# Sixteen trials on a minibinder for a NUDIX hydrolase

The target was a NUDIX hydrolase from Actinomycetes.

Target sequence: MRWRVNSKRTLYQDQWVHLRTADVELPDGRHLDHRLIETGPGVGAVVVVDHKVLLLWRHRFITDTWGWEIPLGGIEPGESAEAAARREVEEETGWRPTGALTPLTYTQPSPGLITSEHHIFRAEQAELIGEPRDYFESERIEWIPLTDVRRLIDTGDITAATTLTVLLYLA

Starting binder: SSERVRAVMDVSREELIELLEKAEETDDPDEVKALLRQAEFDKRFVRSLKVGGDEAAEAKKERLLELFDRVIDRIEELLEEKRQ

Predicted starting complex, target first:
Amino acid sequence: MRWRVNSKRTLYQDQWVHLRTADVELPDGRHLDHRLIETGPGVGAVVVVDHKVLLLWRHRFITDTWGWEIPLGGIEPGESAEAAARREVEEETGWRPTGALTPLTYTQPSPGLITSEHHIFRAEQAELIGEPRDYFESERIEWIPLTDVRRLIDTGDITAATTLTVLLYLA
Amino acid sequence: SSERVRAVMDVSREELIELLEKAEETDDPDEVKALLRQAEFDKRFVRSLKVGGDEAAEAKKERLLELFDRVIDRIEELLEEKRQ
């Protein structure tokens, strides 16, 4: 059943986070005061060349975990989704996608709390052009054989939801 | 800000028009199918944009989504025509 949203109000907002609460009317007439976080979309690409995928080994301080991730980030003014995906790959890895980007998949990372949606392209060609823009965002950038992906998932080295989803799509 | 999102919407509109032009020019139904999937993907991206309660930006977004629907319908028609 669809729940009715009667109103929303801001609890906190800055340049990084927009925390709201919604007055939600249940089908039986009860009301919830439901928290939500409003964020813009995320865009990224899985880059696969010669049966290997380009991944970043990074630490996430919020969960205090290490994991392999695809390049993924927000949009900048005047960017299409494709342009944003190309930029994120280049900035985070130092590799520039050089061929067509094709749609791969869409995810909702945490739809019970966060409005974020992820739009993921596939790239099949890239060239190394330099260093990642911010050296501290990841420890390593590697081309991982696709045959290793399942093992890395099983050992808990791939846990970020969108990365995991995208890599299973390729398996 | 809503100004940043408006700029994204302008680029998305331009790309949608290019997709339609390519779909009209090609005789390859597999290419038309790929263009259709791209248009559907781009529509979902536009739908996910947050305009922060700016009424003018919200109306612009809605008009753009309606344009996506019309173009997707047209590309679907082209796909059926080229398969026959």
């Amino acid at each position: 059943m669809r729940w009715r949203v009667n109103s929303k109000r801001t609890l906190y907002q800055d340049q990084w986070v927009h925390l709201r609460t919604a007055d939600v009317e249940l089908p039986d007439g009860r009301h919830l005061d439901h928290r939500l976080i409003e964020t813009g979309p995320g865009v990224g690409a899985v880059v696969v060349v010669d049966h290997k995928v380009l991944l970043l080994w990074r630490h996430r301080f919020i969960t205090d975990t290490w994991g392999w991730e695809i390049p993924l980030g927000g949009i900048e003014p005047g960017e299409s989704a494709e342009a944003a995906a190309r930029r994120e790959v280049e900035e985070e890895t130092g590799w520039r996608p050089t061929g067509a980007l094709t749609p791969l998949t869409y995810t909702q990372p945490s739809p019970g709390l966060i409005t974020s949606e992820h739009h993921i392209f596939r790239a099949e060609q890239a060239e190394l052009i330099g260093e990642p823009r911010d050296y501290f965002e990841s420890e390593r950038i590697e081309w991982i054989p696709l045959t290793d992906v399942r093992r890395l998932i099983d050992t808990g080295d791939i846990t970020a939801a969108t990365t995991l989803t995208v890599l299973l799509y390729l398996a | 800000s809503s100004e940043r999102v408006r700029a994204v919407m302008d680029v998305s509109r331009e790309e949608l028009i290019e997709l339609l032009e390519k779909a009209e020019e090609t005789d390859d139904p597999d290419e038309v199918k790929a263009l259709l999937r791209q248009a559907e993907f781009d529509k979902r991206f536009v739908r996910s944009l947050k305009v922060g309660g700016d009424e003018a930006a919200e109306a612009k977004k809605e008009r753009l989504l309606e344009l996506f629907d019309r173009v997707i319908d047209r590309i679907e028609e082209l796909l059926e025509e080229k398969r026959q």

Every structure and every effect on binding described here came from computation, not experiment.

## Trial 1: Arg44Asp and Phe45Leu

Together, Arg44Asp and Phe45Leu seemed highly unfavorable to predicted binding compared with the starting design, the first parent. In the binder's second helix, Arg44 had rested against the target's Tyr106 and His119, while Phe45 touched Pro41, Val43, Ile75, Ala81 and His119. The variant could not be placed reliably on the target. Shortening both side chains may have removed too much packing, though their effects could not be separated.

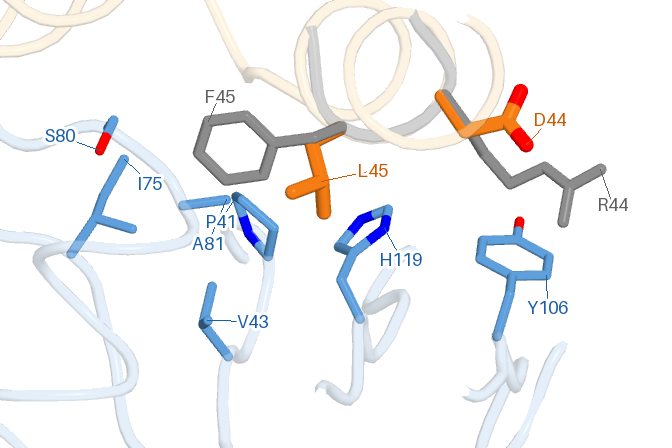
Arg44Asp and Phe45Leu laid onto the parent's pose near Tyr106, His119 and Ile75, with old side chains gray, new ones orange and target residues blue. Each close-up shows one of several predicted models, with close polar atoms joined by dashes; the text follows the consensus of the predictions, so the two can differ.

## Trial 2: Val11Ala

According to the prediction, the Val11Ala variant bound better than the parent. On the binder's first helix, valine had touched the target's Gly78 and Ser80, whereas alanine met Glu79 and Ser80. The binder's Glu15 and Phe45 also gained packing against Ser80, although Glu15 now lay near the like-charged target Glu82. The smaller side chain probably let the helix settle against this loop. The variant became the parent.

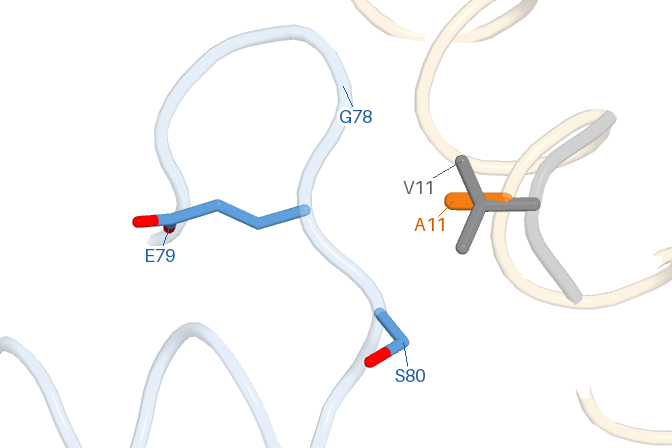
Val11Ala beside the target's Gly78, Glu79 and Ser80.

## Trial 3: Ala11Lys and Lys50Leu

Predicted affinity went down with Ala11Lys and Lys50Leu. Lys11 kept the target's Ser80 but lost Glu79, and the binder's Glu15 no longer packed on Ser80. In a binder loop, Leu50 reached the target's Thr39 and Gly40 as well as Glu38, which lysine had already touched. Crowding at position 11, or the loss of positive charge beside an acidic patch, may have outweighed that wider contact.

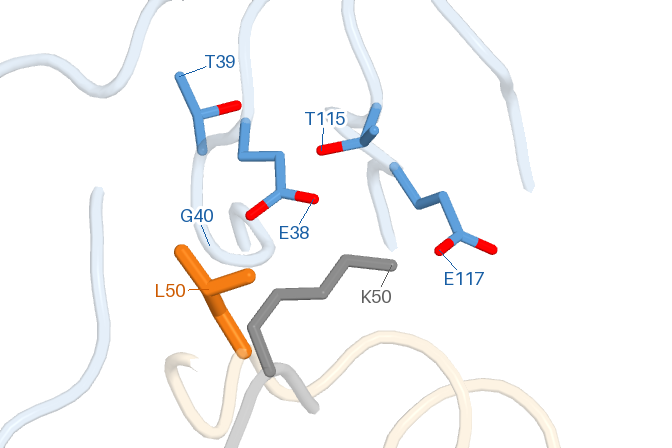
Lys50Leu with the target's Glu38, Thr39, Gly40 and Glu117.

## Trial 4: Phe45Val

The target was expected to associate less readily with the Phe45Val variant than with the parent. Valine retained the target's Ala81 and His119 but lost Pro41, Val43, Ile75 and Ser80. A new contact between the binder's Ala7 and the target's Pro77 did not compensate. This largely hydrophobic patch apparently needed the reach of the aromatic ring.

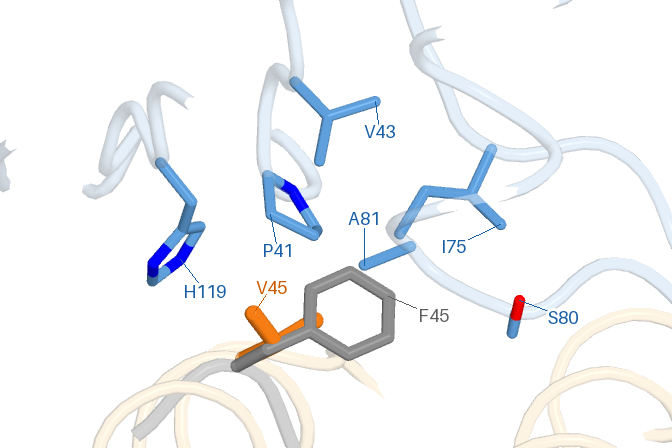
Phe45Val among the target's Pro41, Val43, Ile75, Ala81 and His119.

## Trial 5: Ala11His and Arg37Trp

Placed in the parent, Ala11His and Arg37Trp appeared very damaging to modelled binding, and no dependable complex emerged. Ala11 had fitted against the target's Glu79 and Ser80. Arg37, in the second helix, had packed on the target's Pro103 and hydrogen-bonded to the backbone there and at Leu104. Either new ring might have been too bulky for its site.

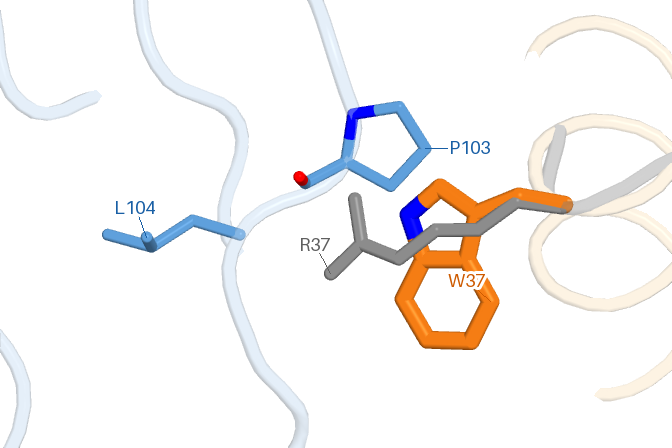
Arg37Trp laid onto the parent's pose beside the target's Pro103 and Leu104.

## Trial 6: Arg4Asp and Phe45Leu

The variant with Arg4Asp and Phe45Leu was predicted to bind far worse than the parent, and its placement was also uncertain. Arg4, early in the first helix, had leaned on the target's Pro77. Aspartate may have been unwelcome near that acidic loop, and leucine may have underfilled the patch covered by Phe45. Both trials containing Phe45Leu fared badly, but neither tested it alone.

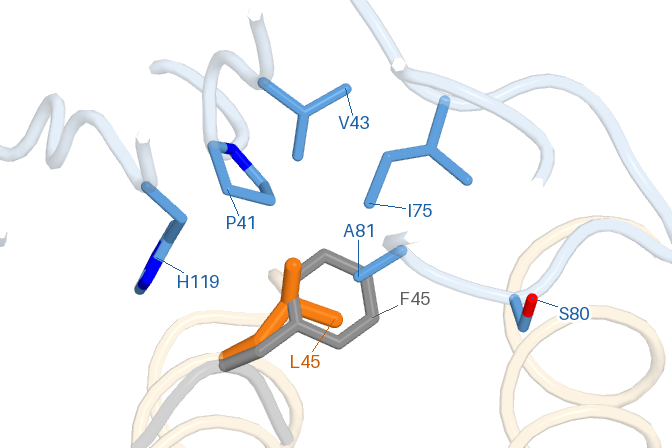
Phe45Leu with the target's Pro41, Val43, Ile75 and His119.

## Trial 7: Arg4Ala and Gln38Met

Predicted affinity rose with Arg4Ala and Gln38Met. Ala4 still touched the target's Pro77, so that contact did not require a long side chain. In the second helix, Met38 kept glutamine's contact with the target's Pro103 and added Phe121, a plausible partner for a flexible, nonpolar residue. The binder's Arg37 lost its hydrogen bond to the target's Leu104. Neither substitution could be credited alone, and both were carried forward.

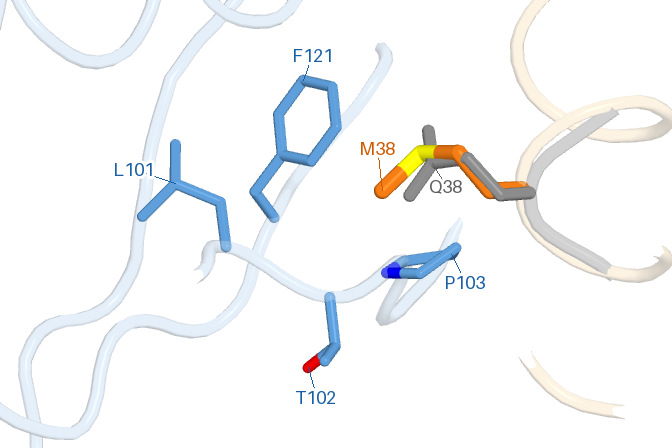
Gln38Met near the target's Pro103 and Phe121.

## Trial 8: Ala11Ser and Leu49Gln

With Ala11Ser and Leu49Gln, the binder was computed to associate less readily than the parent. Ser11 traded packing on the target's Glu79 and Ser80 for a hydrogen bond to the Gly78 backbone. Gln49, in a loop, only grazed the target's Pro41, where leucine had packed. The binder's Phe45 lost Pro41 too, and Val8 lost Ile75 and Pro77. The new polar bond seemingly could not repay so much lost packing.

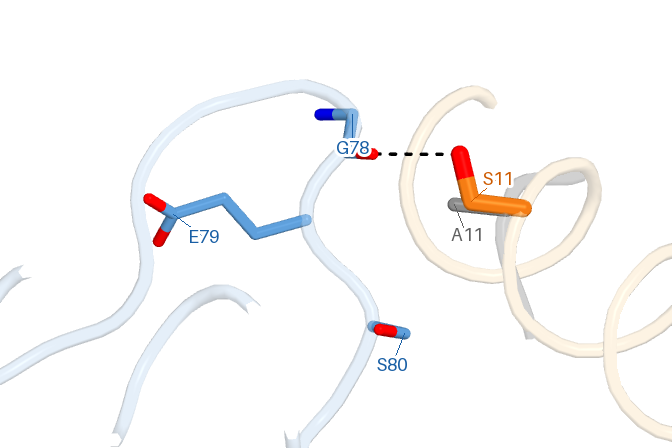
Ala11Ser beside the target's Gly78, Glu79 and Ser80.

## Trial 9: Ala4Tyr and Ser48Asn

The pairing of Ala4Tyr and Ser48Asn seemed strongly unfavorable to predicted binding. Tyr4 spread from the target's Pro77 to Glu76 and Ile75, hydrogen-bonding to the latter's backbone. In the second helix, Asn48 gave up serine's hydrogen bond to the target's His119 for backbone bonds to Thr115 and Glu117. The binder's Ala11 lost the target's Ser80. Those losses may have mattered, but with so much gained, the contacts did not explain the size of the drop.

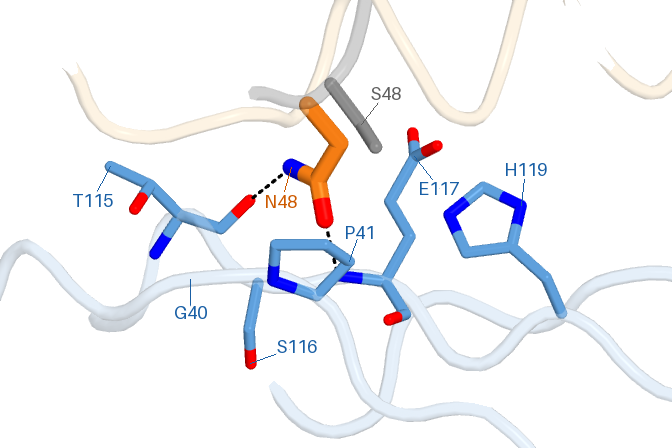
Ser48Asn with the target's Thr115, Ser116, Glu117 and His119.

## Trial 10: Val8Thr

According to the prediction, the Val8Thr variant bound about as well as the parent. On the first helix, valine had packed against the target's Ile75 and Pro77. Threonine instead met Gly78 and Glu79, hydrogen-bonding to their backbone, while the binder's Ala11 lost the target's Ser80. Gains and losses apparently balanced, and the parent kept Val8.

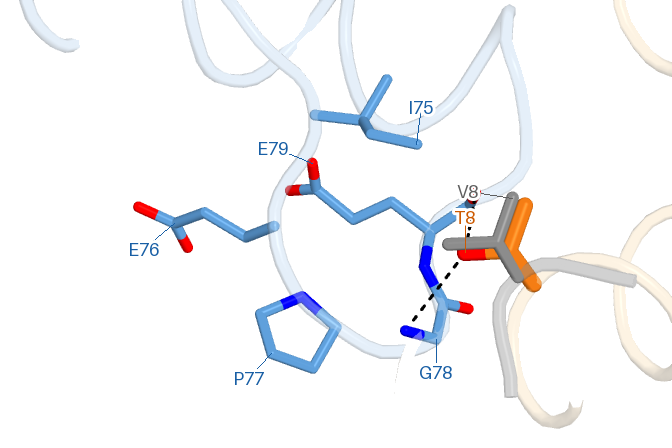
Val8Thr along the target loop from Ile75 to Glu79.

## Trial 11: Glu15Lys and Arg44Lys

Computed affinity fell with Glu15Lys and Arg44Lys. On the first helix, Lys15 turned a likely repulsion from the target's Glu82 into a salt bridge, but gave up glutamate's hydrogen bond and packing with Ser80. The binder's Ala11 lost Ser80 as well, and Lys44 kept the target's Tyr106 without reaching His119. Better charge matching was apparently not enough to offset these losses.

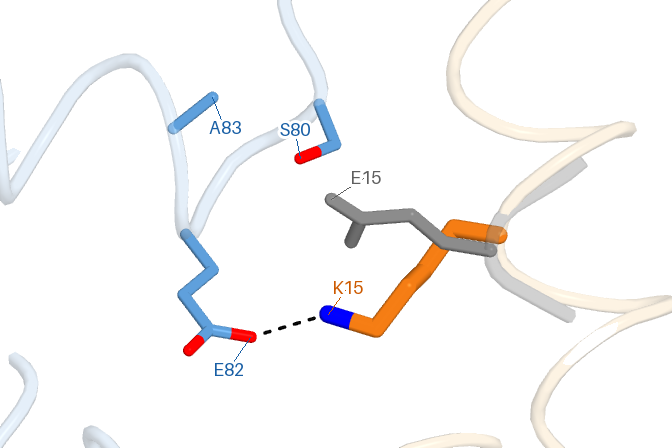
Glu15Lys near the target's Ser80, Glu82 and Ala83.

## Trial 12: Ala11Glu and Arg44Gln

The target was predicted to take up the variant with Ala11Glu and Arg44Gln less readily than the parent. Glu11 added the target's Gly78 to alanine's contacts, and Gln44 touched Tyr106 and His119 just as arginine had. Lost packing therefore offered no explanation. Charge might, since both substitutions made the binder more negative against a surface rich in glutamate.

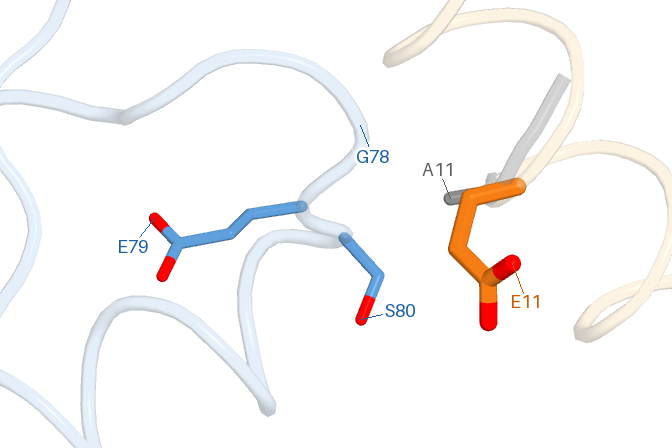
Ala11Glu beside the target's Gly78, Glu79 and Ser80.

## Trial 13: Arg37Lys

Arg37Lys seemed essentially inconsequential for predicted binding. In this parent, arginine only brushed the target's Pro103, and lysine did the same. Exchanging similar positive side chains at the edge of the interface presumably left little to change, and Arg37 stayed.

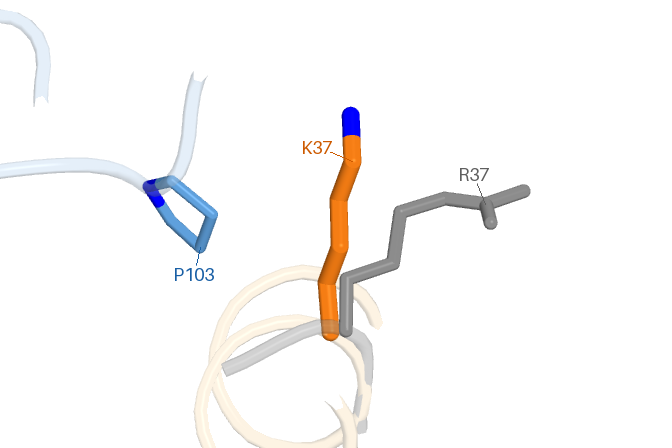
Arg37Lys next to the target's Pro103.

## Trial 14: Val8Asn and Arg37Asp

The model had the variant with Val8Asn and Arg37Asp binding better than the parent. Asn8 lost valine's contact with the target's Ile75 but kept Pro77 and hydrogen-bonded to the backbone of Glu76 and Glu79. An amide can both donate and accept hydrogen bonds, which suits an exposed loop backbone. Asp37, like arginine, hardly reached the target's Pro103. The contacts pointed toward Asn8, though it was not tested alone, and both substitutions entered the parent.

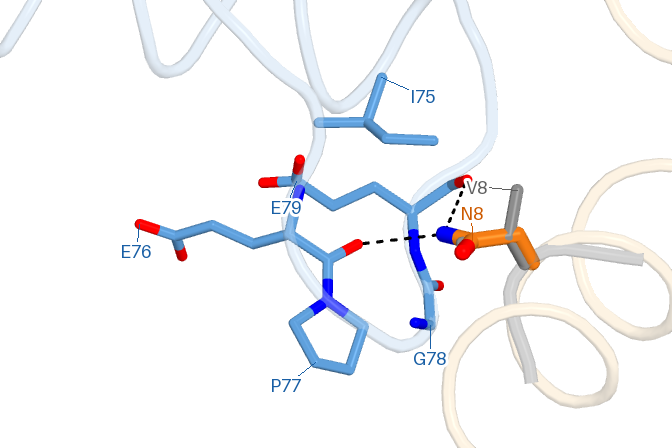
Val8Asn with the target's Glu76, Pro77 and Glu79.

## Trial 15: Ala4Gly and Ala11Leu

Predicted affinity dropped sharply with Ala4Gly and Ala11Leu. Where alanine had packed on the target's Pro77, Gly4 only skimmed Pro77 and Gly78. Leu11 touched the target's Glu79 in addition to Ser80. These modest changes did not account for so large a fall. Glycine may have loosened the first helix, or leucine may have crowded the target loop.

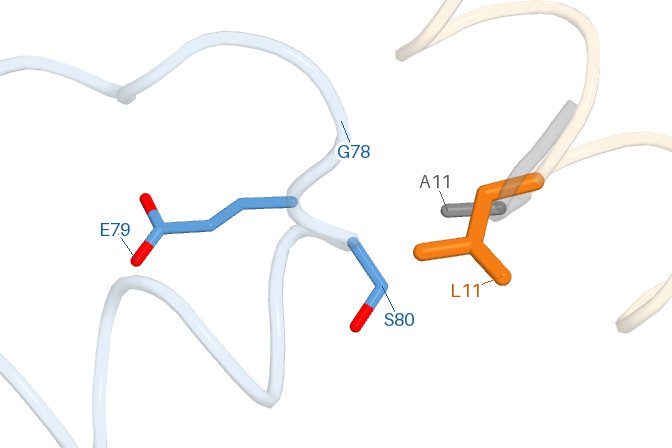
Ala11Leu against the target's Gly78, Glu79 and Ser80.

## Trial 16: Arg6Lys and Phe45Val

The variant with Arg6Lys and Phe45Val was expected to associate less readily than the parent. Position 6, on the first helix, made no lasting target contact with either side chain. Val45 again kept only the target's Ala81 and His119, and the binder's Asn8 shifted a backbone hydrogen bond from the target's Glu76 to Gly78. Given trial 4, losing the ring was the likelier cause.

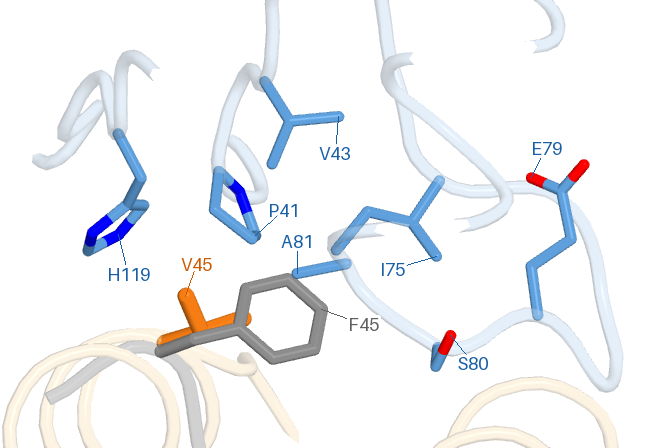
Phe45Val with the target's Pro41, Val43, Ile75, Ala81 and His119.

## What the predictions favored

The best design came from trial 14 and carried Arg4Ala, Val8Asn, Val11Ala, Arg37Asp and Gln38Met. It was predicted to bind far better than the starting design, with a confidently modelled interface.

Final binder: SSEAVRANMDASREELIELLEKAEETDDPDEVKALLDMAEFDKRFVRSLKVGGDEAAEAKKERLLELFDRVIDRIEELLEEKRQ

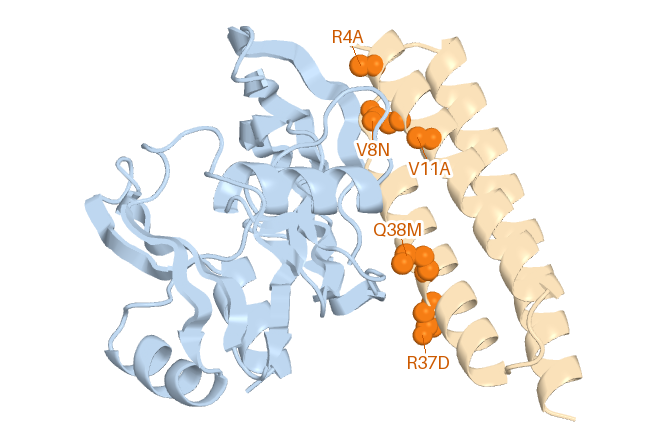
The final complex, with the target pale blue, the binder pale orange and side chains that differ from the start as orange spheres.

On the binder's second helix, the predictions favored large nonpolar side chains. Phe45 covered the target patch around Pro41, Val43 and Ile75, and Met38 met Pro103 and Phe121. Phe41, never varied, packed on the target's Pro103 and His119 through Phe121. Around them, the best design kept Arg44 against the target's Tyr106 and His119, Ser48 hydrogen-bonded to His119, Leu49 on Pro41, and Lys50 in a salt bridge with Glu117.

On the first helix, the predictions favored compact residues along the target's Glu76 to Ser80 loop: alanine at positions 4 and 11, and asparagine bonding to the backbone from position 8. Glu15 supplied a hydrogen bond to the target's Ser80, while binder position 37 tolerated either charge.

The clearest things to avoid were shrinking Phe45 and enlarging Ala11. Replacing Arg44 or Ser48 also accompanied weaker predicted binding, though only in paired substitutions. Extra contacts alone were no guarantee of a better prediction.